# A minibinder against D,D-heptose 1,7-bisphosphate phosphatase

The surface covered by this binder consisted of an exposed strand edge and the helices and loops around it, on D,D-heptose 1,7-bisphosphate phosphatase from the PVC group of bacteria. The 64-residue minibinder paired its second strand with that edge, while its first and third strands reached a neighboring helix.

Target sequence: MAPATNSSPAPRPCVFFDRDGIVNRSPGPGYVNHLDDFHILPGFADCVRAAAAKGWPAVIVTNQRGISRGITPPDQLAAMHQRLHDELARAGLALLDILICTADDAAHPNRKPNPGMLFDAARRHHLDLARSWIIGDRESDVQTGHNAGLAVTVLVDPAAPATAATYCVPDMPACAALLADKLPPASA

Starting binder sequence: RNENGLLRFSVSLLLIYKDGLMRILGFPIEAKDERDARRIVQRIIEEVMEADKEIASIIPQVSE

This is the structural model for those sequences.
């Protein structure tokens, strides 16, 4: 056996997902405060599967200031994400991480569109942000991707608005099809 | 159950950081029963807390 190079593996690209409107039905201007209001969207698991088929990990990055405001109970948050993990696991899928910013202050470096959570995930997991994608249902997610230097930003919006995103798709099933079609192998 | 008589448990860790960031990690473990699973999870919590001093607390959830 030839001696292996003694370096850390090259950083991997990642698919970053917003939570509300992408993973689960959007609460509109409010918060998802109870497990009974947490409805995982069709197509999210297929997006994770499409990424995994190409060797890309998936990470959720979400602003959840309802927690710091005392509106979203932490035990309900934990229950929502347990259900999410269980549903993905039944499909043979996993998330690499879920990062949650609870800050009220828009200037906080982790509060989207500031890129702090993407930088944090990249440090923790040895991720190549310059090759990575972000998927969200708001222009602030697109801006987060731009602020972090991501390769591709995807807006999920059936209204097909004018957007700075690289791609716009109408829903999560269409997003899964986009990932299956356009996501390059992580090894590439 | 697997070939060694172990059950599979789903584990979720809510990591609460000193600066207010939260992370959630999910993974399976194999254990003899719920008590054994909780012992394994407690050891994992101790190791994670030791490796990352910025974590203020960890709230686990364990389910079969």
């Amino acid at each position: 056996m030839a001696p292996a190079t003694n370096s850390s593996p090259a950083p991997r690209p990642c698919v970053f997902f917003d939570r509300d409107g992408i993973v689960n039905r959007s609460p509109g201007p409010g918060y998802v405060n109870h497990l009974d209001d947490f409805h995982i969207l069709p197509g999210f698991a297929d997006c994770v599967r499409a990424a995994a088929a190409k060797g890309w990990p998936a990470v959720i990055v979400t602003n959840q200031r309802g927690i710091s405001r005392g509106i979203t109970p932490p035990d309900q948050l934990a229950a929502m994400h347990q259900r999410l993990h269980d549903e993905l696991a039944r499909a043979g899928l996993a998330l690499l991480d879920i990062l949650i910013c609870t800050a009220d202050d828009a200037a906080h470096p982790n509060r989207k569109p500031n890129p702090g959570m993407l930088f944090d995930a990249a440090r923790r997991h040895h991720l190549d942000l310059a090759r990575s994608w972000i998927i969200g249902d708001r222009e602030s997610d697109v801006q987060t991707g731009h602020n972090a230097g991501l390769a591709v930003t995807v807006l999920v919006d059936p209204a097909a608005p004018a957007t700075a995103a690289t791609y716009c798709v109408p829903d999560m099933p269409a997003c899964a099809a986009l990932l299956a079609d356009k996501l390059p192998p992580a090894s590439a | 159950r697997n070939e060694n008589g172990l059950l599979r448990f789903s584990v979720s860790l809510l990591l609460i950081y000193k600066d207010g960031l939260m992370r959630i990690l999910g993974f399976p473990i194999e254990a003899k029963d719920e008590r054994d699973a909780r012992r394994i999870v407690q050891r994992i919590i101790e190791e994670v807390m030791e490796a990352d001093k910025e974590i203020a607390s960890i709230i686990p959830q364990v389910s079969e």

All structures and binding effects here were computed, and confirming them would take experiments. Each design was made from the running best, initially the starting binder, and compared with it.

## The paired strand and its surroundings

The first design carried R23E. Binder Arg23 had formed a salt bridge with target Asp97 and lain against target Arg124, despite their like charges. Against the target, the variant was predicted to perform far worse than the running best. It could not be placed reliably, perhaps because glutamate turned the attraction to Asp97 into repulsion.

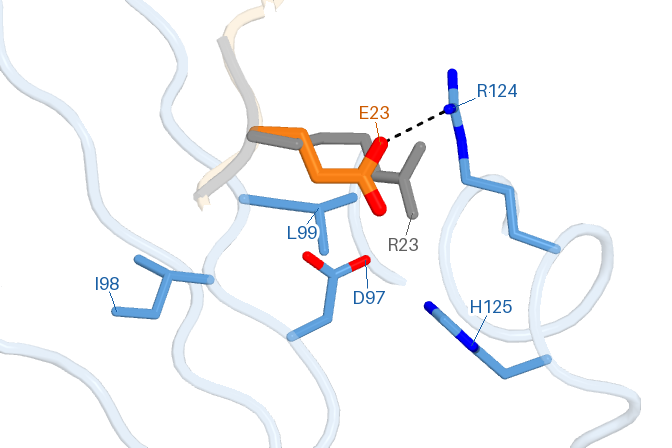
R23E near target Asp97 and Arg124, with the old side chain gray, the new one orange and target residues blue. These views use one predicted model apiece and draw its polar contacts as dashes; the text follows the consensus of the predictions, so the two can differ.

R23M replaced the same salt-bridging arginine with a long, uncharged side chain. In this variant, the modelled association with the target was far weaker than in the running best. No dependable arrangement emerged, suggesting that length and flexibility could not stand in for the charged group.

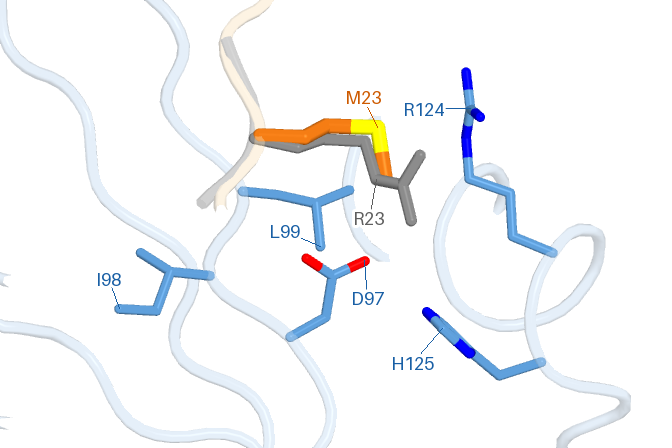
R23M beside target Asp97, Leu99 and Arg124.

The next design combined S10E with R23Y, altering both that arginine and a serine hydrogen-bonded to target Gln82 and Asp86. Engineered into the running best, the pair greatly loosened predicted binding, and the binder's position became uncertain. Losing the salt bridge could have sufficed, although glutamate near Asp86 may have added repulsion.

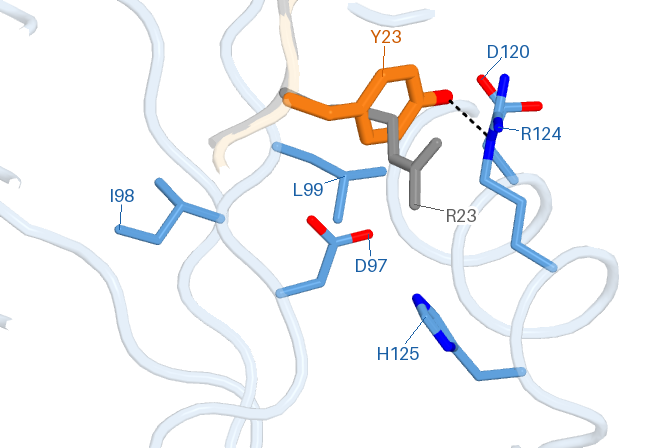
R23Y among target Asp97, Asp120 and Arg124.

R23F came with I24H. Binder Ile24, next to the arginine, had touched target His81, Ile98 and Ile100 and paired its backbone with Ile98. Together, the edits appeared highly detrimental to computed binding. Phe23 rested against target Leu99 and Arg124, while His24 kept the backbone pairing and hydrogen-bonded to His81. These contacts apparently could not repay those lost with Asp97 and Ile100.

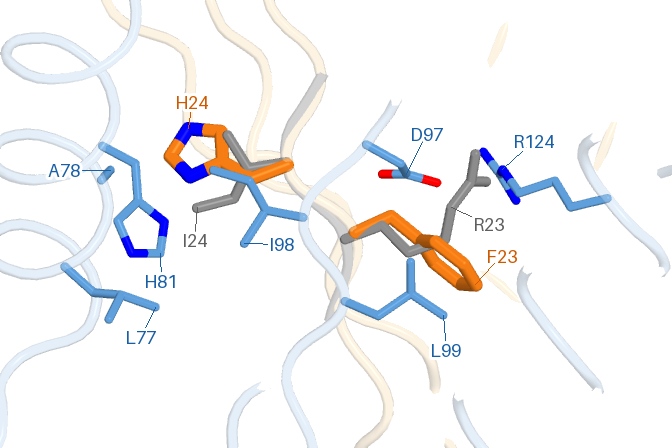
R23F and I24H with target His81, Asp97, Ile98 and Arg124.

V11Q and G26S changed binder residues that had only grazed target Gln82 and His85, respectively. Following these edits, the binder was expected to bind more weakly. Gln11 remained peripheral and Ser26 met His85. Binder Ser12 gained a hydrogen bond to Gln82, but Ser10 traded target Asp86 for His85, and Met22 left target Ile67. These mixed changes did not clearly explain the decline.

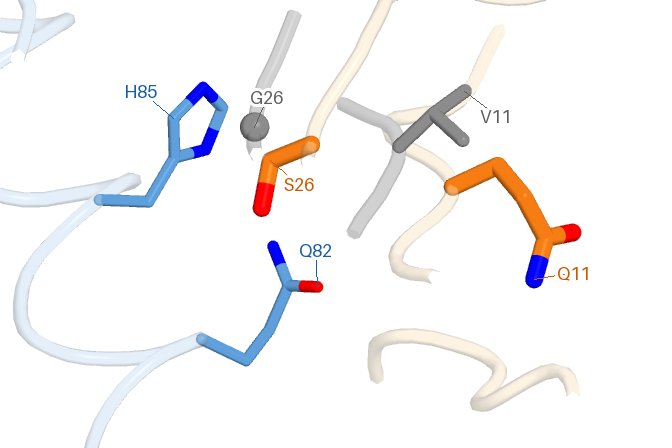
V11Q and G26S near target Gln82 and His85.

## Charged contacts along the strand edge

D52L altered a binder loop aspartate that had formed a salt bridge with target Arg124. The variant performed far worse than the running best in the predictions, with no trustworthy placement. The aspartate may have offset the positive charge where binder Arg23 approached Arg124, which leucine could not do.

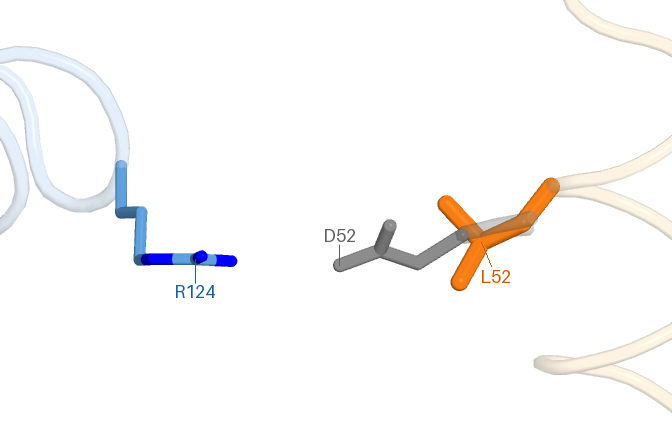
D52L, laid onto the earlier design's pose, beside target Arg124.

R23K kept a positive charge on the binder residue facing target Asp97 and Arg124. In this variant, predicted binding was much weaker than in the running best, and the complex was poorly defined. Charge alone thus seemed insufficient. Arginine's longer reach and flat guanidinium group, which can donate several hydrogen bonds, probably mattered too.

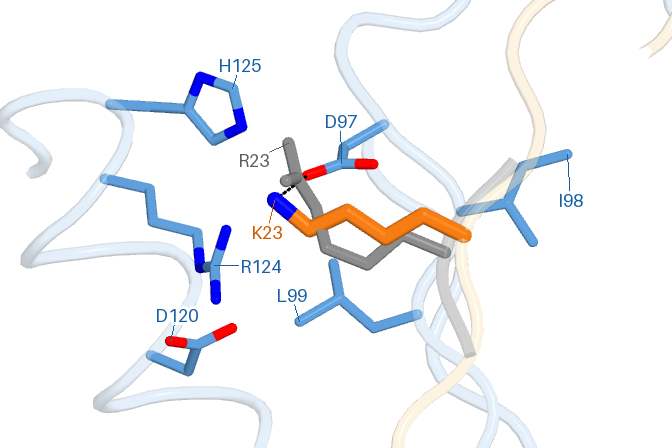
R23K with target Asp97, Asp120 and Arg124.

M22V and I24R changed the binder residues whose backbones paired with target Ile100 and Ile98. Met22 had touched target Ile67, Ile100 and Thr102, and Ile24 had sat among His81, Ile98 and Ile100. Introduced into the running best, the edits sharply loosened modelled binding, leaving no credible pose. Valine may have been too short, or arginine too large and charged for its surroundings.

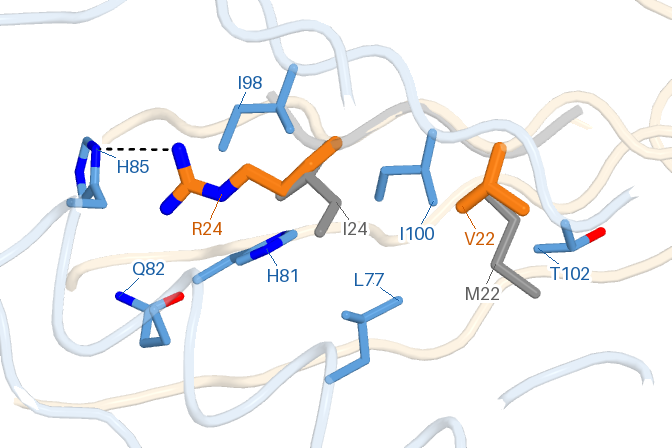
M22V and I24R against target His81, Ile98, Ile100 and Thr102.

Y17D replaced a binder tyrosine hydrogen-bonded to target Arg124. The edit appeared strongly detrimental to predicted binding. Asp17 formed a salt bridge with Arg124 but also approached the like-charged target Asp120, and binder Gly20 lost its hydrogen bond to target Thr102. Repulsion and disturbed contacts plausibly outweighed the new bridge.

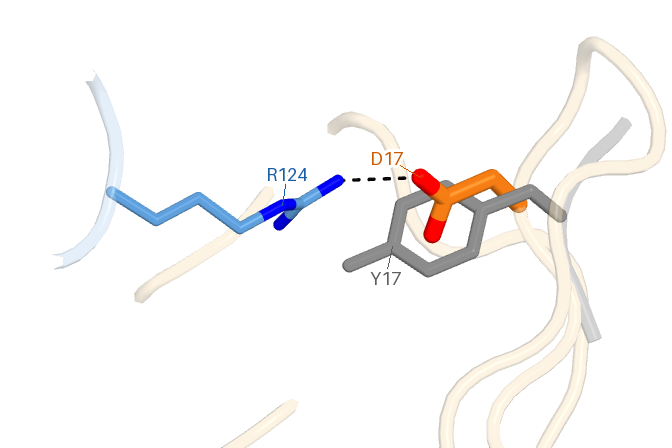
Y17D beside target Arg124.

## The helix face and the adjoining strand

Q61R changed a glutamine on the binder's third strand that had leaned against target Ala78 and Gln82. Following Q61R, the binder was predicted to bind more strongly. Arg61 covered target Ala78 and Ala79 and hydrogen-bonded to Gln82, while the backbone of binder Gly26 gained a hydrogen bond to target His85. The long side chain probably suited the small alanines while offering Gln82 a polar partner. This design became the running best.

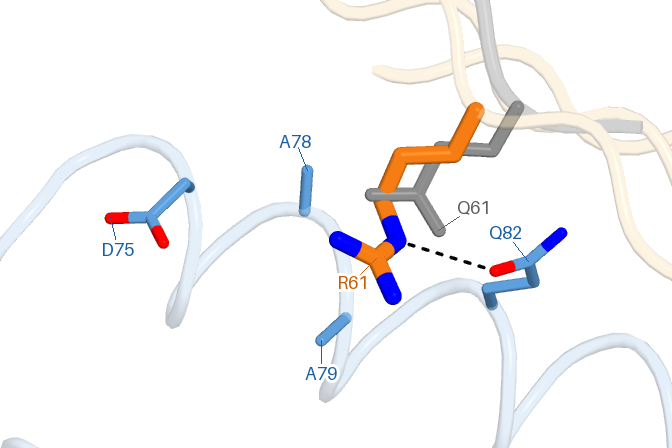
Q61R with target Asp75, Ala78, Ala79 and Gln82.

S63L replaced a binder serine that had hydrogen-bonded to target Gln82. Against the target, the variant's computed performance was on par with the running best. Leu63 made a packing contact with Gln82 instead, in what seemed an even exchange, and the edit was not kept.

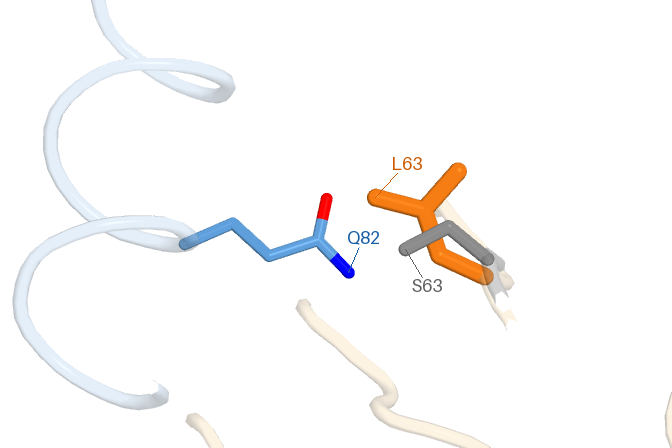
S63L beside target Gln82.

R23D put a short acidic side chain in place of the binder arginine bridging to target Asp97. In this variant, the expected hold on the target was far weaker than in the running best. No reliable pose was found. As with glutamate, a lost bridge and repulsion from Asp97 were likely causes.

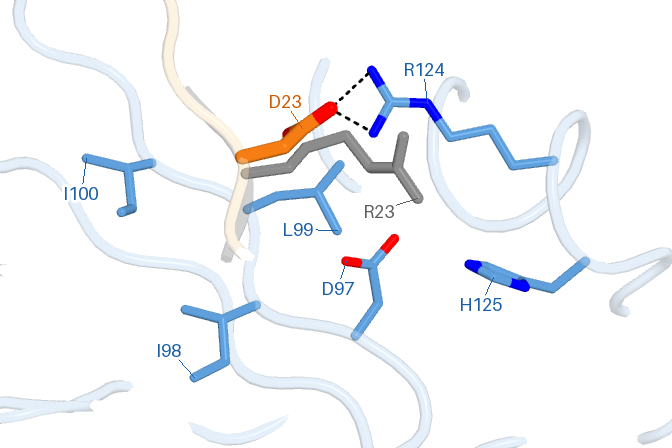
R23D near target Asp97, Leu99 and Arg124.

S12L changed a serine on the binder's first strand that had touched target Gln82. Engineered into the running best, it tightened predicted binding. Leu12 reached target Ala78 and His81 as well, probably filling space that serine had left open. Farther away, binder Asp19 and Gly20 made new backbone hydrogen bonds with target His108 and Thr102. S12L was carried forward with Q61R.

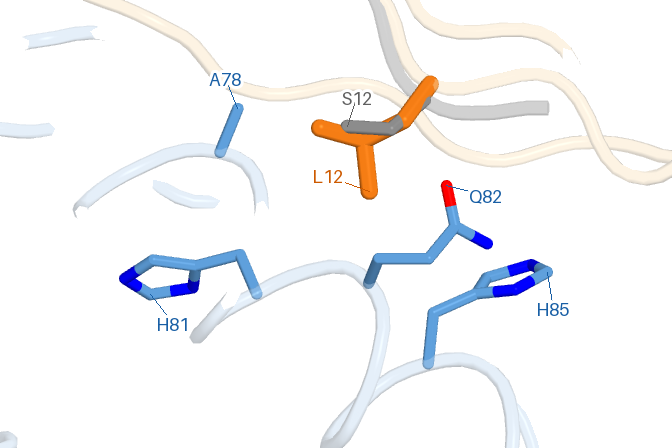
S12L against target Ala78, His81 and Gln82.

L12A and R61A shortened two binder side chains that together had covered target Ala78, Ala79, His81 and Gln82. The pair appeared detrimental to modelled binding. Ala12 retained only Gln82, while Ala61 touched Ala78 and Gln82 but lost Ala79. Reduced coverage of the helix probably outweighed new contacts with target Pro74, though neither edit could be blamed separately.

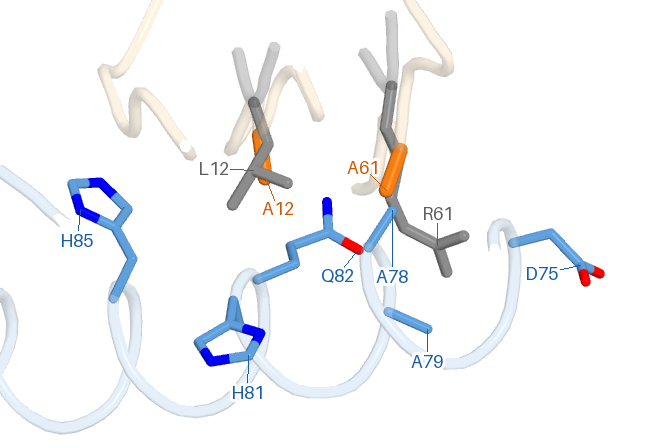
L12A and R61A with target Ala78, Ala79, His81 and Gln82.

## Along the binder's second strand

I24S was paired with P28F. Binder Ile24 had contacted target His81, Ile98 and Ile100, whereas Pro28 had made no lasting contact. Following these edits, the binder was computed to bind more strongly. Ser24 kept the backbone pairing with Ile98 and hydrogen-bonded to His81. Phe28 lay against target His85 and Ala89, and the backbone of binder Phe27 hydrogen-bonded to His85. The wider interface, the small polar side chain or both may have helped. Both edits entered the running best.

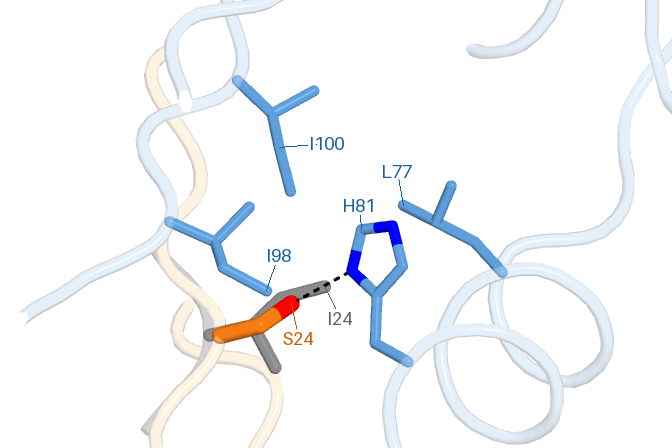
I24S among target Leu77, His81, Ile98 and Ile100.

L21A trimmed a binder leucine that had rested on target Met117. The variant was predicted to perform on par with the running best. Ala21 only brushed target Ile100 and Thr102, but binder Met22 and Arg23 gained contacts with target Ile67 and Leu99, possibly compensating. Leu21 was retained.

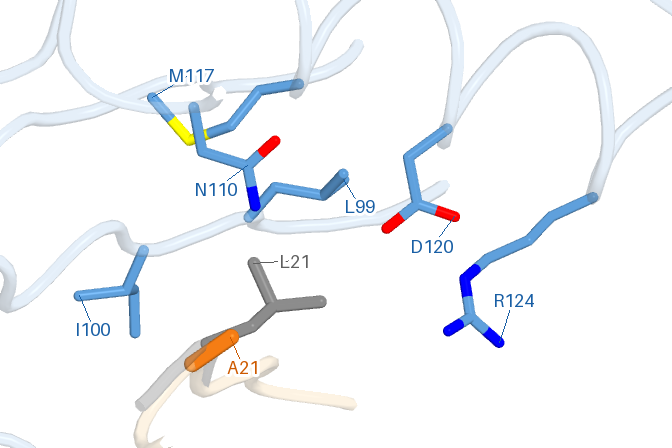
L21A near target Leu99, Ile100 and Met117.

## The whole interface

The best design overall carried S12L, I24S, P28F and Q61R, and its predicted binding was far better than that of the starting binder.

Final binder sequence: RNENGLLRFSVLLLLIYKDGLMRSLGFFIEAKDERDARRIVQRIIEEVMEADKEIASIIPRVSE

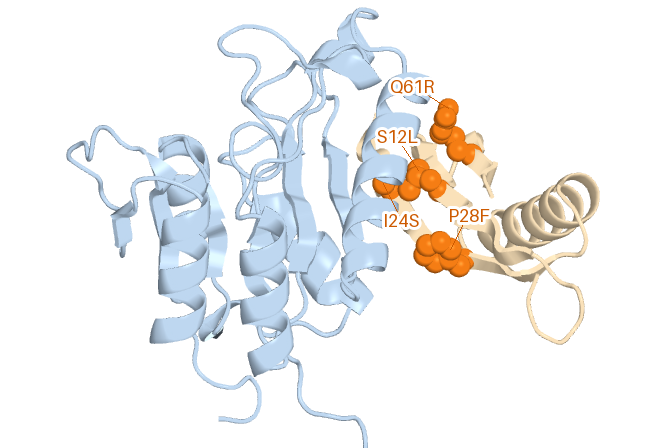
The final complex, with the target pale blue, the binder pale orange and side chains differing from the start as orange spheres.

The predictions favored a binder whose positions 22 and 24 paired their backbones with target Ile100 and Ile98. Between them, binder Arg23 bridged to target Asp97, while binder Tyr17 and Asp52 engaged target Arg124. On the helix face, the preferred binder residues were a hydrophobic leucine at 12 and a long, hydrogen-bonding arginine at 61, with serine at 24 and phenylalanine at 28 favored as a pair. Binder positions 21 and 63 each tolerated the one substitution tried.

The predictions argued against replacing Arg23, even with lysine, placing aspartate at 17, removing the charge at 52, or shortening 12 and 61 together. Histidine or arginine at 24 and valine at 22 also warranted caution, although each was tested only alongside another edit.